# Reshaping a minibinder against a four-helix copper-binding protein

The target is a four-helix bundle copper-binding protein from *Pseudomonas*, and the sequence shown may be only one of its domains. The binder is a 67-residue helical minibinder. Everything here, structures and outcomes alike, was computed, and no binding was measured in an assay.

Target sequence: MNEEHRFQSCIAACSSCATACESCMAACLSEERAATLTRCIQLCRDCADICHSCASLMIRESEYASAMCHVCLVVCIDCGEECAVHGNNHCQECARACQLCAEECELMADWHGAAPLP

Starting binder: FVEELEKHLQKHLHHFNGEEQKMVIQVFNIIRRRAEAGRMKKAELLAEGLPQLIPVGIERAERRAAQ

Modelled complex:
């Protein structure tokens, strides 16, 4: 199986998601009603952090990459679901990036027999 | 839950080098934040990731000791 192509796709998705989450977090903090976006901000921060870590691990071909993709999948689903309920453009863009990243991370987490998320 | 998870992590933390420890602690802190927010199902799902990370760290530490 050509695992290099799967890694490259997941790396790109995680990098894009990290960027989208950083941008979304910054935009949410600039909103006049930022207090209504507290959960979104918190989840975007976690998502950006873990996506950065996951992308770095995959680039370095770390033995930890598959396990971190499991963590990234859960974090991205959580963040994507939160962002999707907000009408702000930056939240909607972040939600789309999180969904793509979650899909790629799910494939990586299943690699070599890793258990899928329930 | 979080207290038990923390004890498990501390028991195995010595298997990781400094960079790896930061990674594992990062994951634990995300789990803690979810649990403190009352999001226990999410915290439990994330906690499944630690059983995947810890065995890798143990195996790597054993390879280092054998060299």
């Amino acid at each position: 199986m050509n695992e290099e192509h799967r890694f490259q796709s997941c790396i790109a998705a995680c990098s894009s998601c990290a960027t989208a989450c950083e941008s979304c977090m910054a935009a949410c903090l600039s909103e006049e009603r930022a207090a209504t976006l507290t959960r979104c901000i918190q989840l975007c921060r976690d998502c950006a952090d873990i996506c950065h870590s996951c992308a770095s691990l995959m680039i370095r071909e770390s033995e930890y990459a598959s396990a971190m993709c499991h963590v990234c999948l859960v974090v991205c689903i959580d963040c994507g679901e939160e962002c999707a309920v907000h009408g702000n453009n930056h939240c909607q863009e972040c939600a789309r990036a999180c969904q793509l990243c979650a899909e790629e991370c799910e494939l990586m987490a299943d690699w070599h027999g890793a258990a899928p998320l329930p | 839950f979080v207290e038990e998870l923390e004890k498990h992590l501390q028991k195995h933390l010595h298997h990781f080098n400094g960079e790896e420890q930061k990674m594992v602690i990062q994951v634990f802190n995300i789990i803690r934040r979810r649990a403190e927010a009352g999001r226990m199902k999410k915290a439990e799902l994330l906690a499944e990731g630690l059983p995947q990370l810890i065995p890798v760290g143990i195996e790597r530490a054993e390879r280092r000791a054998a060299q």

In the starting model, the binder lays its second and third helices across the target. At one end, binder F16, E20, M23, L53, V56 and R60 gather around target Y64, with M23 and L53 also reaching target M68. In the middle, binder V27, L45 and L46 cover target V71 and V74. At the other end the surface turns acidic: binder R33 and R34 pair with target D46, R34 and R39 with target D78, and K42 with target E81. One awkward spot stands out, where binder R39 lies close to the target's own R39, two positive charges side by side.

## 1. Q26L, L53I and R60M

When you put Q26L, L53I and R60M into the binder, affinity for the target is predicted to hold, so the starting design stayed in place. On helix 2, Q26 had hydrogen-bonded to the backbone of target D49 and to S53; L26 only lay against D49 and I50. On helix 3, I53 kept Y64 but gave up A67 and M68, and M60 lost the salt bridge to target E63. The modelled interface seems to absorb these losses, perhaps because the new side chains are still nonpolar enough to sit against it.

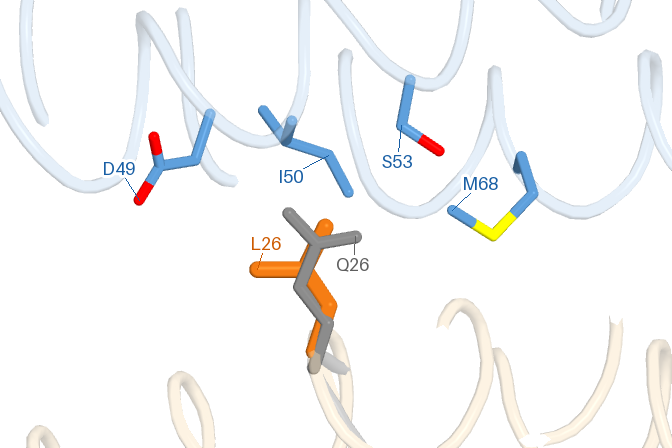
Close-up of Q26L, with the old side chain in gray, the new one in orange and target residues D49, I50, S53 and M68 in blue. Throughout, dashed lines are the polar contacts of just the one model drawn; some don't hold up in repeat predictions, and the text doesn't count them.

## 2. K42Y and G57A

The modeled complex suggests that K42Y with G57A, versus the best design so far, tightens binding to the target, and the pair was carried forward. Both sit on helix 3. K42 had rested on target D78 and formed a salt bridge with E81; Y42 kept D78 and replaced the salt bridge with a hydrogen bond to E81. G57 had made only slight contact with target Y64, while A57 sat firmly against it. An aromatic ring that can also hydrogen-bond probably suits this mixed patch, though the pair was not separated.

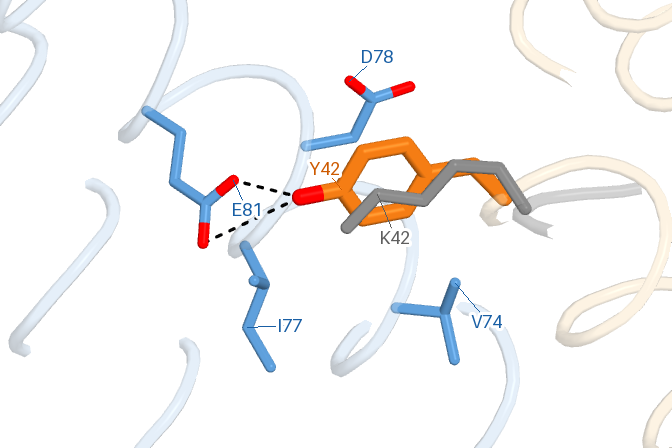
Close-up of K42Y with target residues V74, I77, D78 and E81.

## 3. A37W and V56I

A37W and V56I together are predicted to strengthen binding to the target, and both were kept. Near the end of helix 2, A37 had only grazed target R39; W37 spread over R39, Q42 and L43. On helix 3, I56 held Y64 but no longer E63. Some neighboring contacts went, including binder L53 on A67 and the crowding between the two R39 residues. The larger tryptophan surface is the likelier source of the gain, but the model did not test it alone.

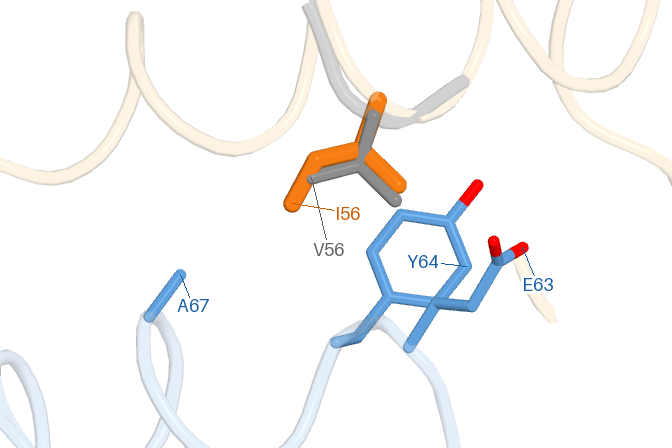
Close-up of V56I with target residues E63, Y64 and A67.

## 4. I30V and L45Q

Relative to the best design so far, I30V with L45Q is predicted to make the interaction with the target neither stronger nor weaker, and the mutant was not adopted. V30, on helix 2, touched target D46 and I50 just as I30 had. Q45, on helix 3, still lay against V74. The contacts match the outcome: valine is a slightly smaller version of isoleucine, and glutamine is close to leucine in size, though polar.

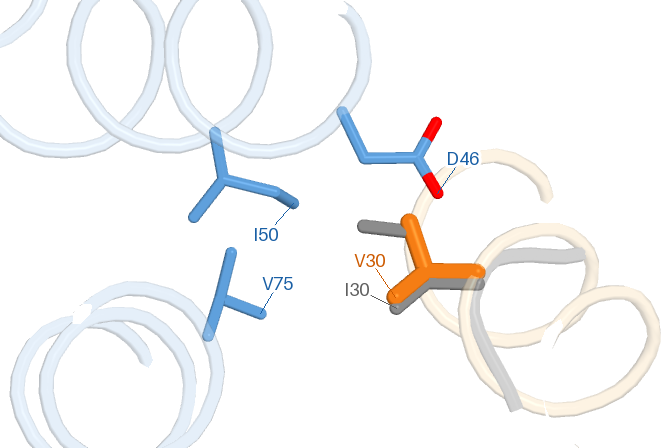
Close-up of I30V with target residues D46, I50 and V75.

## 5. I30V, P51L and Q52R

In comparison to the best design so far, the binder carrying I30V, P51L and Q52R shows a predicted gain in affinity for the target, and it became the new best. V30 again kept D46 and I50. On helix 3, L51 touched nothing on the target, as P51 had not, and R52 only brushed A67 and H70. Elsewhere, the backbone of binder L45 gained a hydrogen bond to H70, and L53 regained A67. These small changes do not fully explain the gain, and no single edit can claim it.

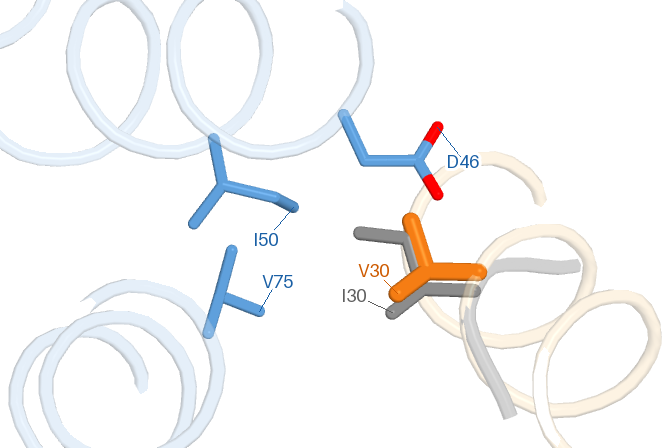
Close-up of I30V with target residues D46, I50 and V75.

## 6. R34K and A57H

So here's the deal with the R34K and A57H mutant: it is predicted to bind the target far worse, and it was dropped. On helix 2, R34 had bridged both D46 and D78; K34 kept only D78. On helix 3, H57 lost the contact with Y64 that A57 had made. The damage spread, as F16 left Y64, L53 left M68 and the L45 backbone lost its hydrogen bond to H70. Histidine may simply be too large for the place alanine filled, but the two edits were not separated.

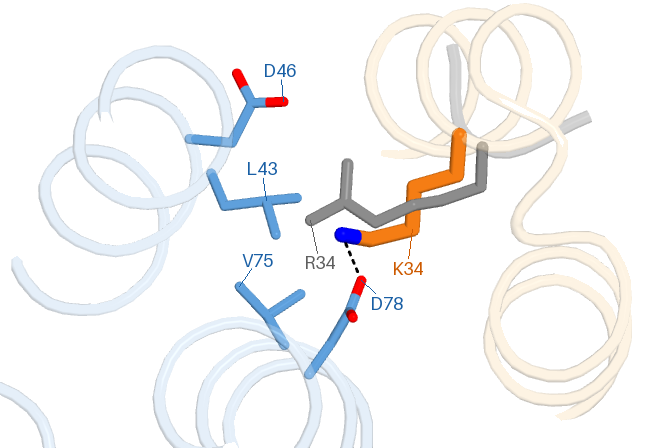
Close-up of R34K with target residues L43, D46, V75 and D78.

## 7. H15Y and I31T

When you put H15Y and I31T into the binder, affinity for the target is predicted to hold, and the best design so far stayed as it was. Position 15 is on helix 1 and position 31 on helix 2, and neither touched the target before or after. Y42 picked up I77 while L53 let go of A67, both minor shifts. Edits this far from the interface could act only indirectly, and here little seems to have reached it.

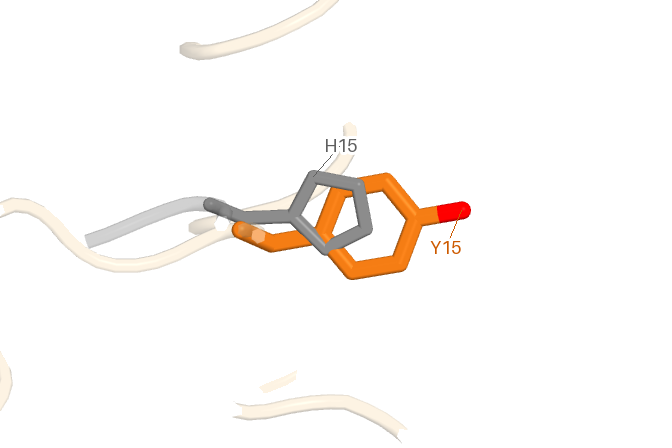
Close-up of H15Y, where no target residue is close enough to be drawn.

## 8. H14K, W37A and R60K

The modeled complex suggests that H14K, W37A and R60K, versus the best design so far, do not change binding to the target, so none was carried forward. K14, on helix 1, stayed clear of the target. A37 gave up Q42 and L43 and merely grazed target R39. K60 still lay against E63 and Y64 but lost the salt bridge. Losing the tryptophan at no clear cost leaves its share in the earlier gain uncertain, and the contacts alone do not settle it.

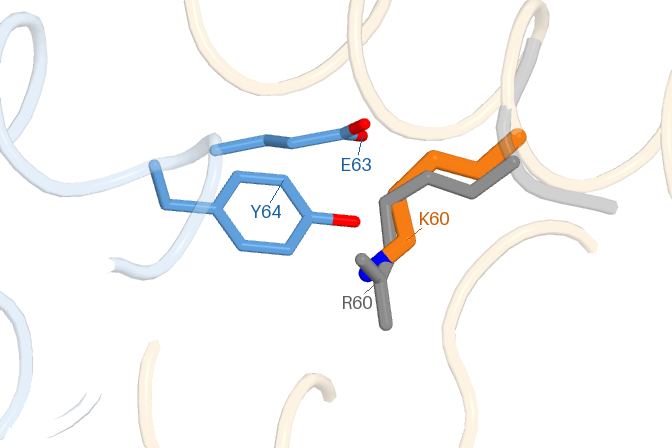
Close-up of R60K with target residues E63 and Y64.

## 9. A57V and R60A

A57V and R60A are predicted to leave binding to the target unchanged, and the best design so far was retained. V57 kept its hold on Y64. A60 also touched Y64 but lost E63 altogether, salt bridge included. F16 came off Y64, L53 came off M68, and the L45 backbone hydrogen bond to H70 disappeared, while Y42 gained I77. Valine is only modestly larger than alanine, which may be why position 57 accepted it.

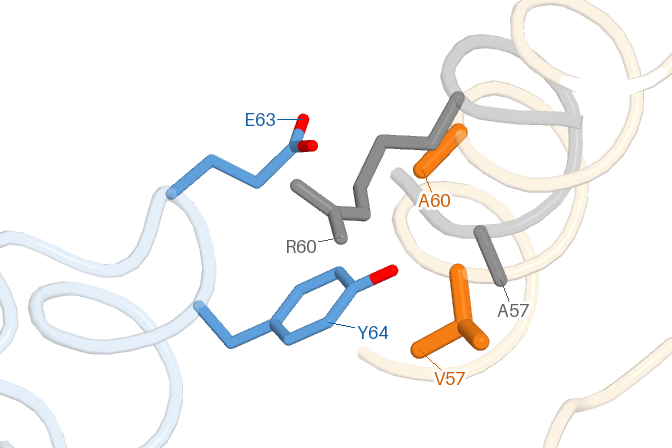
Close-up of R60A and A57V with target residues E63 and Y64.

## 10. E20A, Q26R and L53R

Relative to the best design so far, E20A, Q26R and L53R are predicted to make the interaction with the target much weaker, and the mutant was rejected. A20 lost the hydrogen bond to Y64, R26 lost those to D49 and S53, and R53 kept A67 but not Y64 or M68. The whole pose shifted: F16, M23 and V27 each lost a contact, while binder R64 found a new salt bridge with E63. A charged arginine in place of L53, beside nonpolar M68, is a plausible culprit, though three edits came together.

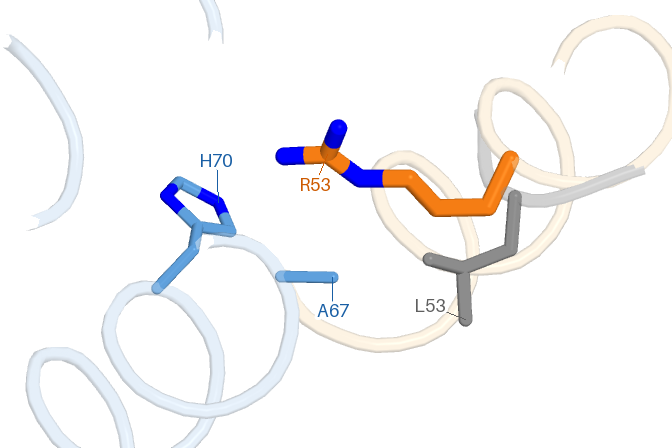
Close-up of L53R with target residues A67 and H70, the old binder laid onto the new pose.

## 11. Q26L and R60K

In comparison to the best design so far, the binder carrying Q26L and R60K shows no predicted change in affinity for the target, and it was not taken up. L26 once more traded the hydrogen bonds to D49 and S53 for contact with D49 and I50. K60 stayed against E63 and Y64 without the salt bridge, and L53 lost A67. Nonpolar contact at position 26 may make up for the missing hydrogen bonds.

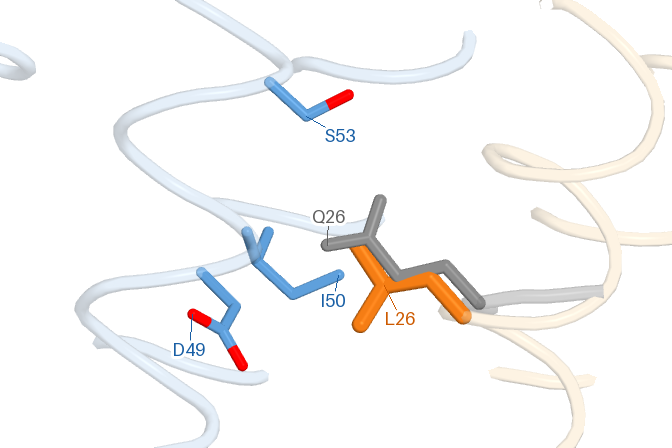
Close-up of Q26L with target residues D49, I50 and S53.

## 12. Y42L and E48R

So here's the deal with the Y42L and E48R mutant: it is predicted to bind the target worse, and it was set aside. L42 kept D78 but lost V74 and the hydrogen bond to E81. E48, also on helix 3, had made slight contact with H70 and P118; R48 made none. M23 left Y64 and L46 left V75, though R60 gained a hydrogen bond to Y64. Leucine has no polar group to offer E81, which probably contributed, with E48R's part unresolved.

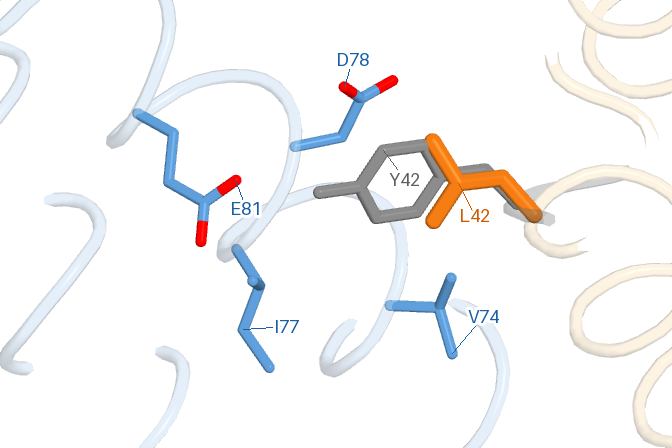
Close-up of Y42L with target residues V74, I77, D78 and E81.

## 13. R39K and L46W

When you put R39K and L46W into the binder, affinity for the target is predicted to fall sharply, and the edits were discarded. K39, in the loop between helices 2 and 3, lost the salt bridge to D78 and only skimmed E82. On helix 3, W46 kept V74 and V75, lost V71, and gained I50 and a hydrogen bond to D78. Meanwhile V30 lost I50 and the L45 backbone lost H70. Tryptophan is much bulkier than leucine and may have disturbed its neighbors despite its own new contacts.

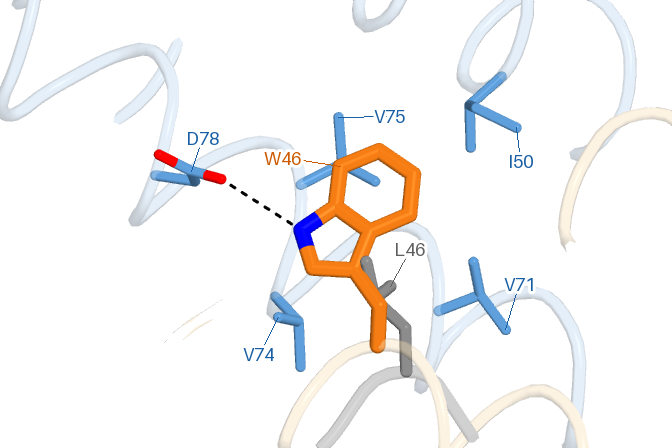
Close-up of L46W with target residues I50, V71, V74, V75 and D78.

## 14. E20V, R34S and W37N

The modeled complex suggests that E20V, R34S and W37N, versus the best design so far, loosen binding to the target, so all three were left out. V20 kept Y64 but not the hydrogen bond. S34 lost both salt bridges, to D46 and D78, and N37 lost Q42 and L43; neither retained a lasting contact. M23 also moved off Y64 and M68 toward S53. The missing positive charge at position 34 probably hurts beside two aspartates, but the three edits cannot be untangled.

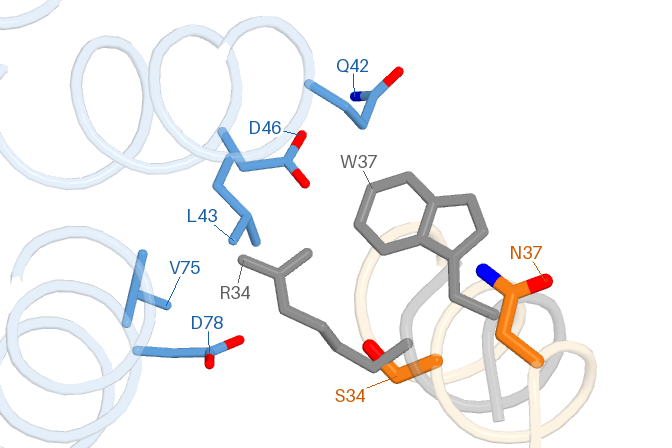
Close-up of R34S and W37N with target residues Q42, L43, D46, V75 and D78.

## 15. F1M, R39N and L45Q

F1M, R39N and L45Q are predicted to strengthen binding to the target, and all three were carried forward. M1, in the leading loop, touched nothing, as F1 had not. N39 gave up the salt bridge to D78 but also removed the positive charge near target R39, keeping slight contact with both. Q45 held V74, and its backbone kept the hydrogen bond to H70. R33 gained Q42 and Y42 gained I77. Relief of the like-charge clash may have helped, though the edits were not tested apart.

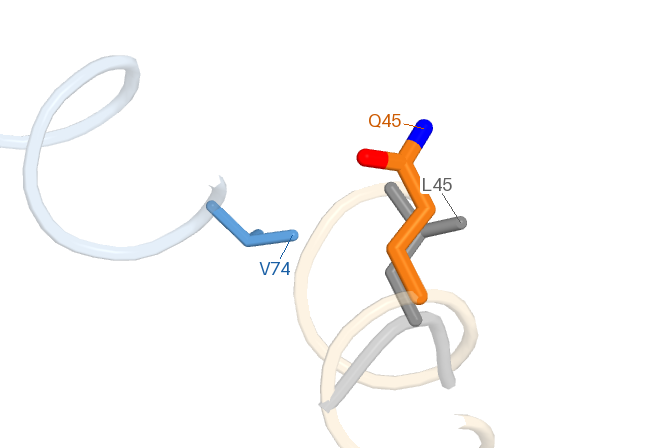
Close-up of L45Q with target residue V74.

## 16. Q45M, L46R and R60M

Relative to the best design so far, Q45M, L46R and R60M are predicted to make the interaction with the target much weaker, and the mutant was abandoned. The prediction did not settle on a trustworthy pose, so the new contacts cannot be read. Before the edits, Q45 lay on V74, L46 on V71 and V74, and R60 on E63 and Y64. The likeliest problem is L46R, which would set a charge against valines, but that remains a guess.

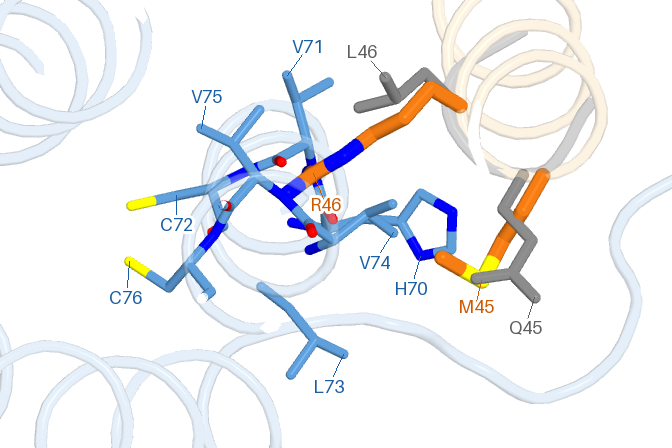
Close-up of L46R and Q45M with target residues H70, V71, C72, L73, V74, V75 and C76, the variant laid onto the earlier design's pose.

## 17. Q45E and E48M

In comparison to the best design so far, the binder carrying Q45E and E48M shows no predicted change in affinity for the target, and it was not adopted. E45 stayed on V74, but its backbone no longer hydrogen-bonded to H70. M48 lost the slight touch on H70 that E48 had made, and L46 gained V75. Glutamate is about the size of glutamine, which fits the retained contact with V74.

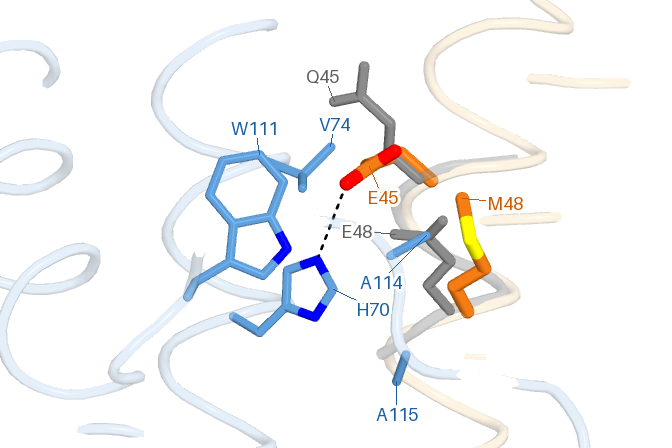
Close-up of Q45E and E48M with target residues H70, V74, W111, A114 and A115.

## 18. E20R and I56V

So here's the deal with the E20R and I56V mutant: it is predicted to bind the target about the same, and the best design so far stood. R20 kept its contact with Y64 but lost the hydrogen bond and came near target R60, another positive charge. V56 held E63 and Y64 exactly as I56 had. R34 gained L43, while binder R60 no longer lay against E63. Valine and isoleucine are similar enough in size and polarity to explain the calm at position 56.

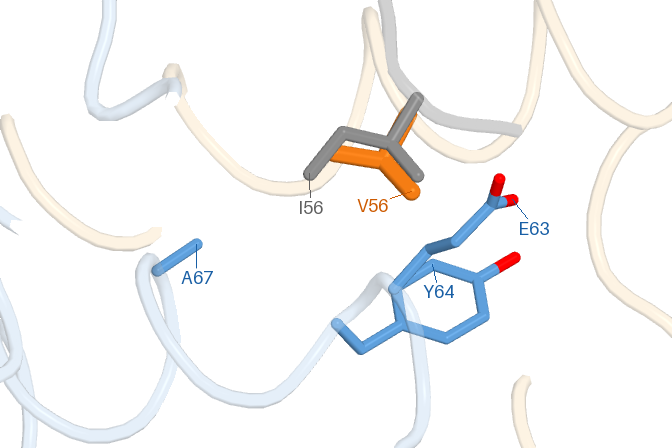
Close-up of I56V with target residues E63, Y64 and A67.

## 19. E20M and M23W

When you put E20M and M23W into the binder, affinity for the target is predicted to hold, and neither edit was kept. M20 gave up the hydrogen bond to Y64 but touched both L57 and Y64. W23 held L57 and exchanged Y64 and M68 for S53 and S56. Binder E19 formed a salt bridge with target R60, while L53 lost M68. One set of largely nonpolar contacts seems to have replaced another.

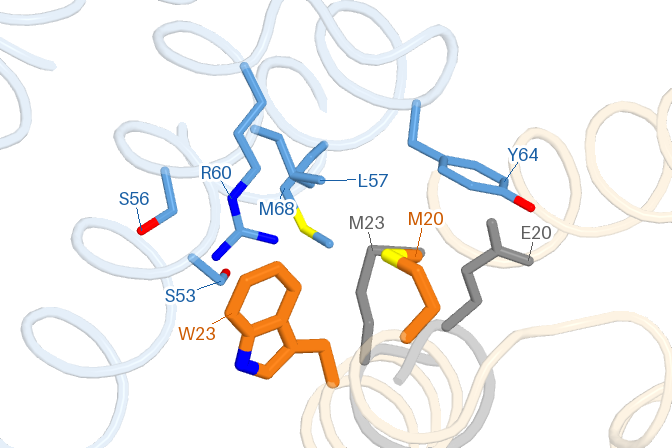
Close-up of M23W and E20M with target residues S53, S56, L57, R60, Y64 and M68.

## The overall best, and what this target wants

The best design overall is the one that took up F1M, R39N and L45Q on top of the earlier accepted edits. It is predicted to bind far better than the starting design.

Final binder: MVEELEKHLQKHLHHFNGEEQKMVIQVFNVIRRRAEWGNMKYAEQLAEGLLRLIPIAIERAERRAAQ

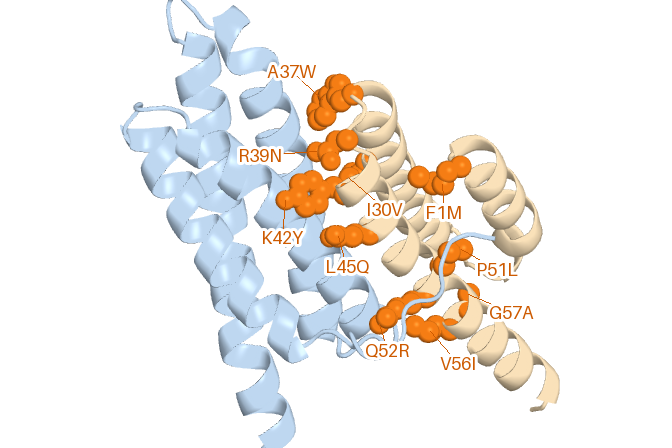
The whole final complex, with the target in pale blue, the binder in pale orange and the side chains that differ from the start as orange spheres.

The predictions favor a binder that is nonpolar through the middle and matched to charge at the edges. On helix 3, position 46 wants leucine against V71 and V74; tryptophan and arginine there both came with steep predicted losses, always alongside other edits. Position 53 wants a nonpolar side chain near Y64, A67 and M68: isoleucine was tolerated, while arginine arrived with a collapse. Position 57 favors something small against Y64, alanine or valine rather than histidine.

At the acidic end, tyrosine at 42 looks best placed to meet V74, D78 and E81, and arginine at 34 to pair with D46 and D78. Every replacement tried at either position after that came with a predicted loss, though never alone. At 39, asparagine was part of a gain, which hints that positive charge beside the target's R39 is best avoided.

Other positions are more forgiving. Valine and isoleucine look interchangeable at 30 and 56, leucine can stand in for glutamine at 26, and position 45 accepts leucine, glutamine or glutamate. At 60, the salt bridge to E63 seems dispensable, since lysine and alanine both held level. Tryptophan at 37 arrived with a gain, yet alanine later did as well in a mixed mutant, so its value remains open.

Above all, the predictions advise against putting charge into the valine and methionine surface, adding bulk at 57, or removing the arginine that faces D46 and D78.